Design review of an antibody Fv against Peroxisomal protein 2

The surface this Fv covers on Peroxisomal protein 2, from Schizosaccharomyces pombe, is mostly helical, with some loop residues. It combines several arginines and lysines with a small nonpolar patch. Every structure and binding effect described here is a computational prediction, not a measurement.

Target sequence: MTHNTMLQRFNGLLEPTHLYIVSVVAYSACNRPDKISGIAKEAMEHVGPSIYPKLREALVKSSPLVGFPRTINSLREMTTNIPPPFPDEFARAADADIDTGKRGKIYFEKTYGKVTQRVLRSMQSSSLDLANIALDYAYGKVLSFNEVVSPLETSLMIIAALVPQDVNPQLRGHLKGALNHGATKEQVMSARNIALEISKECGIQFKGDIETL

Starting Fv: VH: EVQLVQSGAEVKKPGSSVKVSCKASGGTFSDYAISWVRQAPGQGLEWMGVIIPIFGTANYAQKFQGRVTITADESTSTAYMELSSLRSEDTAVYYCARDYWFGEDYFDYWGQGTLVTVSS VL: NFMLTQPHSVSESPGKTVTISCTRSSGSIADNYVQWYQQRPGSAPTTVIYEDNQRPSGVPDRFSGSIDSSSNSASLTISGLKTEDEADYYCQSYDSSNHEWVFGGGTKLTVL

Numbering runs sequentially along each chain, without an antibody scheme. Binder residues are marked VH or VL, and unmarked residues belong to the target.

At the start, CDR-H3 sets VH F102 against Y112, V119, P169 and Q170, while VH D99 and VH D105 form salt bridges with R118. VL E51 pairs with K176, and VL D52 with K114. Each variant is built on the best design so far, called the template, and compared with it.

The verdict on VH D31->W + VH F55->Y is sharply reduced predicted binding. In CDR-H1, the aspartate hydrogen bonds to N168 and rests against N168 and P169, whereas tryptophan keeps only P169. The CDR-H2 tyrosine sits more firmly on S126, but contacts elsewhere disappear, including the bridge from VH D105 to R118. A bulky ring replacing a small polar group is a plausible cause, though the swaps are not separated. Neither is kept.

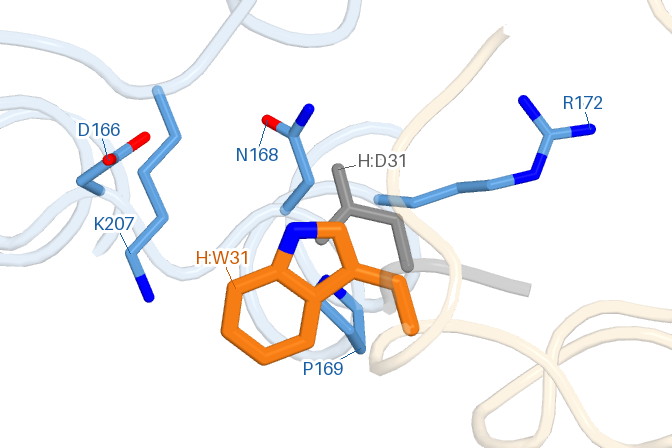
VH D31->W near target N168 and P169, with the old side chain gray, the new one orange and target residues blue. Each close-up shows one of several predicted models, with close polar atoms joined by dashes; some don't hold up in repeat predictions, and the text doesn't count them.

With VH V50->Y + VH Y100->L, predicted binding improves relative to the template. The new CDR-H2 tyrosine only grazes R118, where valine has no stable contact. The CDR-H3 leucine lies against R172 as its predecessor does, and that arginine gains packing from VH Y32 and a backbone hydrogen bond with VH F102. A smaller side chain may let neighbors settle around R172. This variant becomes the template.

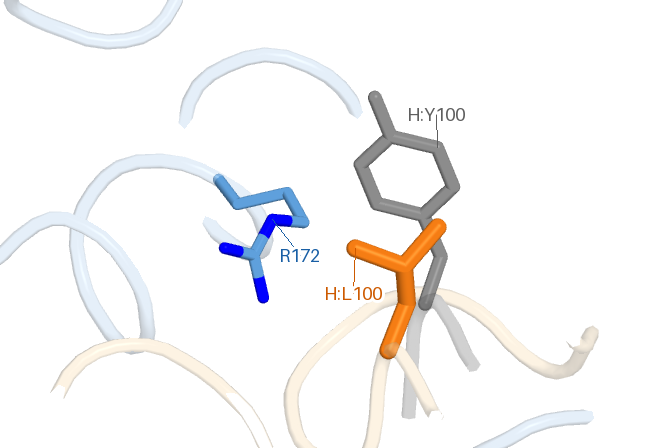
VH Y100->L beside target R172.

The VH T28->R + VH Y50->V + VH F55->L variant looks like a wash in the prediction. The CDR-H1 arginine keeps threonine's contact with K207 and adds a salt bridge to D166, while the CDR-H2 swaps involve only glancing contacts. VH D31 loses P169 and VH N59 loses a hydrogen bond to R121, which may offset the new bridge. The template stands.

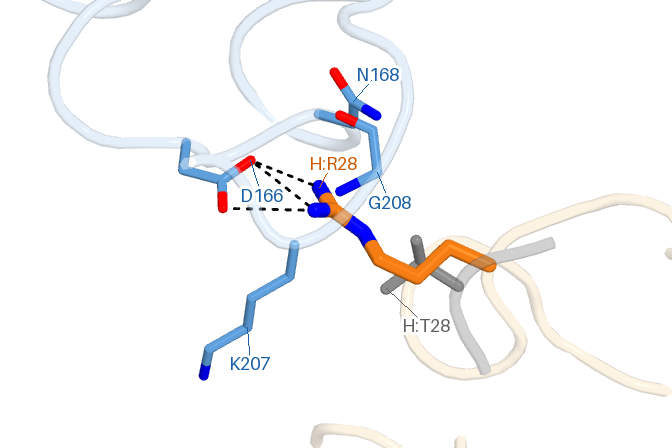
VH T28->R with target D166, K207 and G208.

Carrying VH Y50->V alone, the binder roughly matches the template in computed binding. Either side chain just brushes R118, and the shifting contacts at R172 and R121 have no clear net effect. The swap is not adopted, but it points to VH Y100->L as the source of the earlier gain.

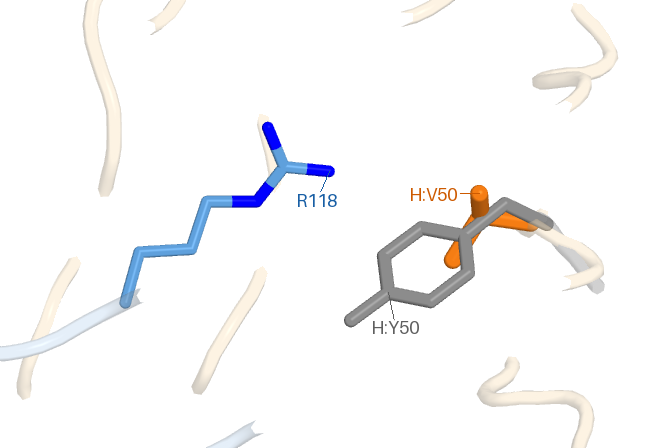
VH Y50->V near target R118.

Set against the template, VH T28->R + VH Y50->V + VH E104->Y is predicted to bind better. In CDR-H3, the glutamate touches R172, while tyrosine spans both R172 and K176. Backbone hydrogen bonds form between VH G103 and K176 and between VH W101 and R172, although VH F102 loses its own. The bridge to D166 appears again. Since the other two swaps already featured in a neutral variant, the tyrosine is the likeliest contributor, though it is not tested alone. All three are carried forward.

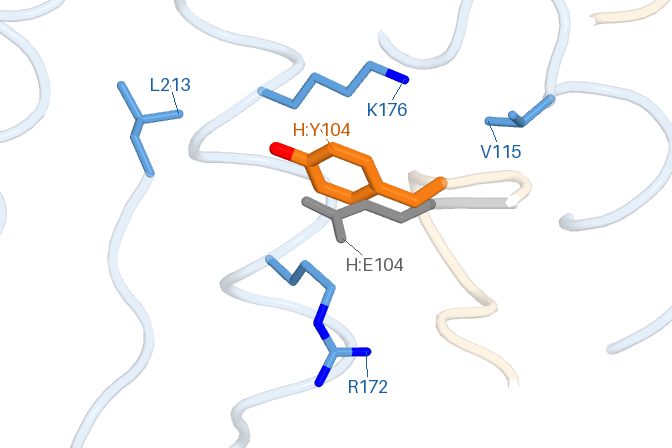
VH E104->Y with target R172 and K176.

For VH G103->S + VH Y104->E, the computed verdict is reduced binding. Serine trades glycine's backbone hydrogen bond with K176 for a hydrogen bond and packing at R172. Glutamate forms a salt bridge with K176 but gives up the ring's packing on both residues. These long basic side chains may favor an aromatic face over an opposite charge, or the loop may need glycine's flexibility. Both swaps are dropped.

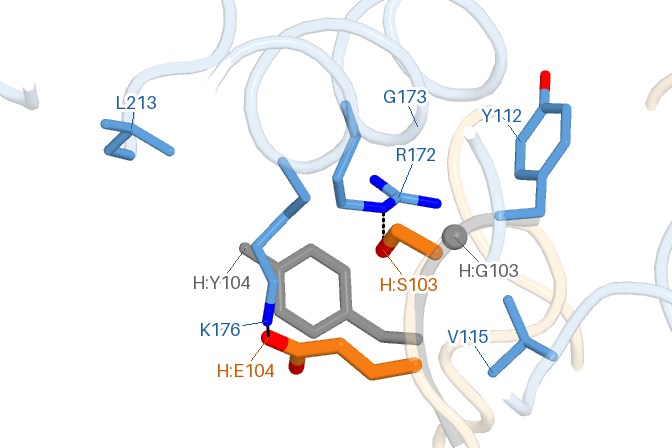
VH G103->S + VH Y104->E around target R172, G173 and K176.

With VH D99->E + VH L100->P, modelled binding is essentially unchanged. The longer acid preserves the salt bridge to R118, and proline lies against R172, which leucine only skims in this template. VH D31 regains P169 while VL S96 loses Q117. The pair seems tolerated, but the template stays.

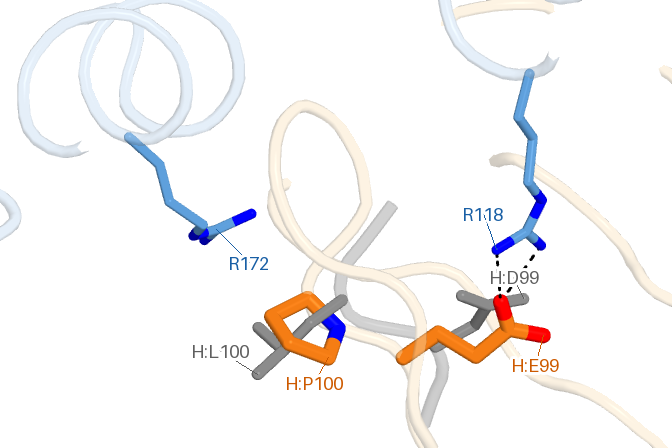
VH D99->E + VH L100->P beside target R118 and R172.

The VH D105->Q variant looks about even with the template in predicted binding. Glutamine keeps the contact with V115 and loses the salt bridge to R118. That bridge appears dispensable, perhaps because VH D99 already supplies a countercharge. The swap is not taken up here.

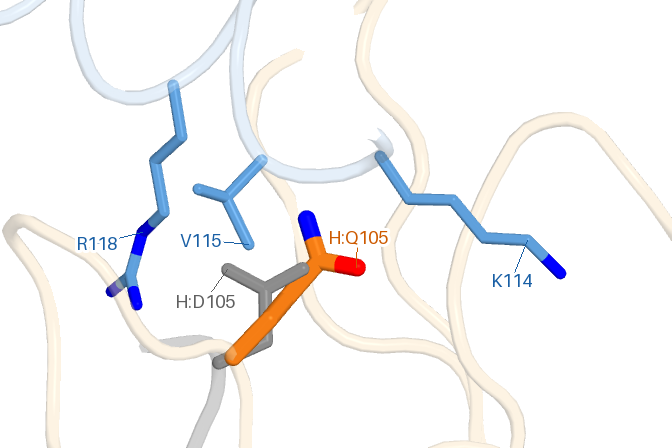
VH D105->Q with target K114, V115 and R118.

The binder carrying VH G27->Y is expected to bind about as well as the template. Neither residue at this CDR-H1 position holds a contact with the target, and the gains and losses elsewhere seem to balance. The template keeps its glycine.

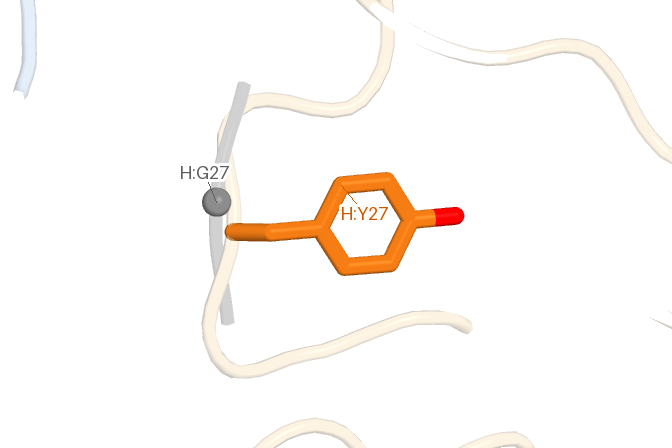
VH G27->Y, with no target residue close enough to draw.

Compared with the template, VH L100->I + VH F102->W + VH D105->Q comes out slightly better in the prediction. Tryptophan retains phenylalanine's contacts, extends to S122 and M123, and hydrogen bonds to Y112, as an indole can and a phenyl ring cannot. Isoleucine sits more firmly on R172, and glutamine again gives up the R118 bridge. Because that last swap is neutral alone, the small gain probably comes from one or both of the others. This is the new template.

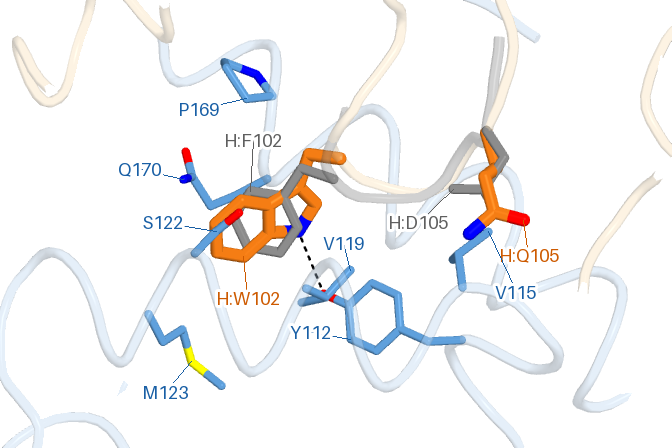
VH F102->W + VH D105->Q among target Y112, V115, V119, M123 and P169.

The verdict on VH F55->M + VL H99->W is no real change in predicted binding. Methionine takes over phenylalanine's contact with S122, and the CDR-L3 tryptophan adds Q117 to histidine's packing on R121. New hydrogen bonds appear elsewhere, while VH W102 loses M123. The contacts do not explain why the additions bring no benefit, and neither swap is kept.

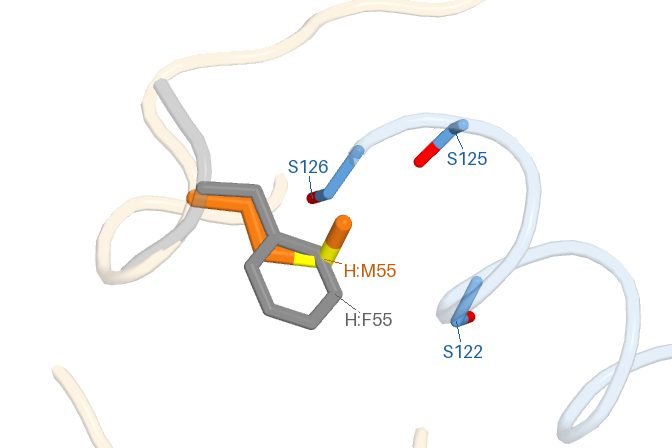
VH F55->M near target S122, S125 and S126.

With VH D31->Y + VL Y33->W + VL H99->W, predicted binding deteriorates severely. VH Y31 exchanges the hydrogen bond to N168 for bonds to D166, while VH R28 loses its D166 bridge and sits near the like charge of K207. In CDR-L1, VL W33 holds K114 but loses V115, and VL W99 again reaches Q117. Blame cannot be assigned cleanly, but a large loss once more accompanies an aromatic at VH 31. The template is retained.

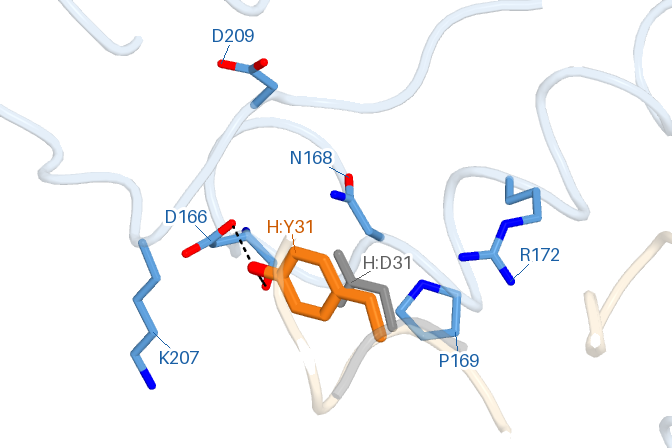
VH D31->Y with target D166, N168, P169 and K207.

The VH I100->E + VH W102->F + VH Q105->D variant looks like a step backward in the model. Glutamate still touches R172 but brings negative charge close to E211. Phenylalanine lacks tryptophan's contacts with Y112, M123 and Q170. Aspartate recovers the R118 bridge just as VH D99 loses it. Charge repulsion and poorer filling of the nonpolar patch are both plausible causes, and the variant is set aside.

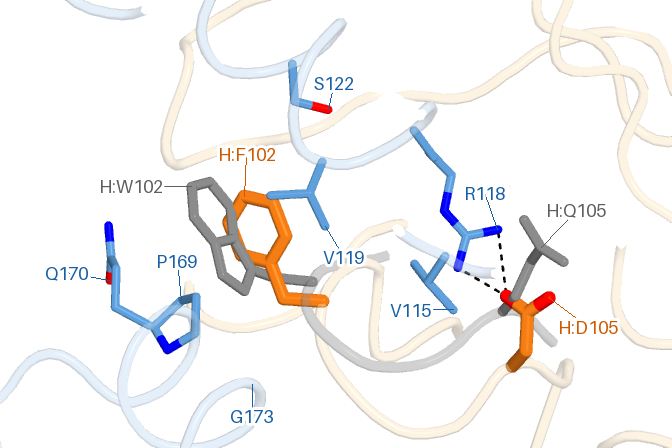
VH W102->F + VH Q105->D among target V115, R118, V119 and P169.

Carrying VH G27->Y + VH F55->G + VH T57->A + VH W101->Y, the binder outperforms the template in predicted binding. VH Y101 keeps tryptophan's contact with P169 but leaves S122. The smaller CDR-H2 residues give up packing on S122 and a faint touch on S125, VH Y27 makes no lasting contact, and VH Y32 gains a hydrogen bond to E211. Relief of crowding near S122 is possible, but the contacts do not establish a cause. All four swaps are kept.

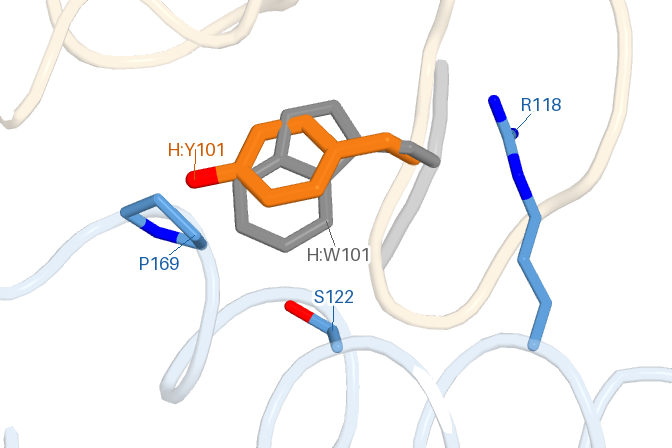
VH W101->Y with target R118, S122 and P169.

That last variant is the best overall, with a confidently modelled interface and far better predicted binding than the start. Its VL is unchanged, and its VH carries G27->Y + T28->R + F55->G + T57->A + Y100->I + W101->Y + F102->W + E104->Y + D105->Q.

Final Fv: VH: EVQLVQSGAEVKKPGSSVKVSCKASGYRFSDYAISWVRQAPGQGLEWMGVIIPIGGAANYAQKFQGRVTITADESTSTAYMELSSLRSEDTAVYYCARDIYWGYQYFDYWGQGTLVTVSS VL: NFMLTQPHSVSESPGKTVTISCTRSSGSIADNYVQWYQQRPGSAPTTVIYEDNQRPSGVPDRFSGSIDSSSNSASLTISGLKTEDEADYYCQSYDSSNHEWVFGGGTKLTVL

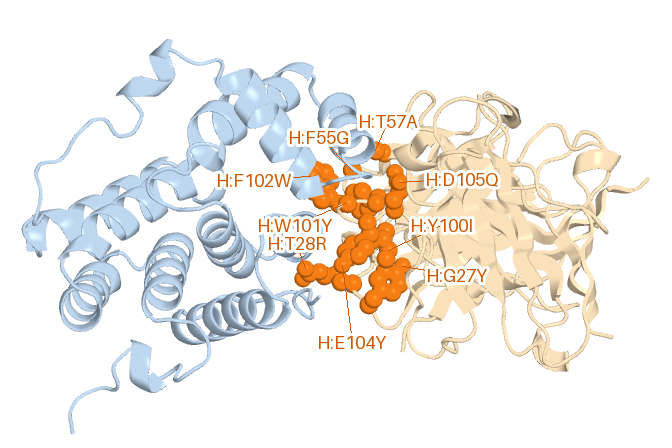
The final complex, with the target pale blue, the binder pale orange and side chains that differ from the start as orange spheres.

The predictions favor an interface centered on CDR-H3. It has an acid at VH 99 for R118, a compact nonpolar residue at VH 100 against R172, and an aromatic at VH 101 on P169. Tryptophan at VH 102 fills the patch around V119 and bonds to Y112, while glycine at VH 103 and tyrosine at VH 104 engage K176 and R172. Around that loop, the best model keeps VH D31 on N168, VH R28 on D166, VL Y33 on K114 and V115, and VL E51 and VL D52 on the lysines. Small residues suffice at VH 55 and VH 57, and VH 105 needs no charge.

The predictions disfavor bulky aromatics at VH 31, an acid at VH 100 near E211, and serine with glutamate at VH 103 and VH 104. Most of these preferences come from combined swaps and remain inferences. On this basic surface, an extra salt bridge is no guarantee of better predicted binding, especially when it costs packing.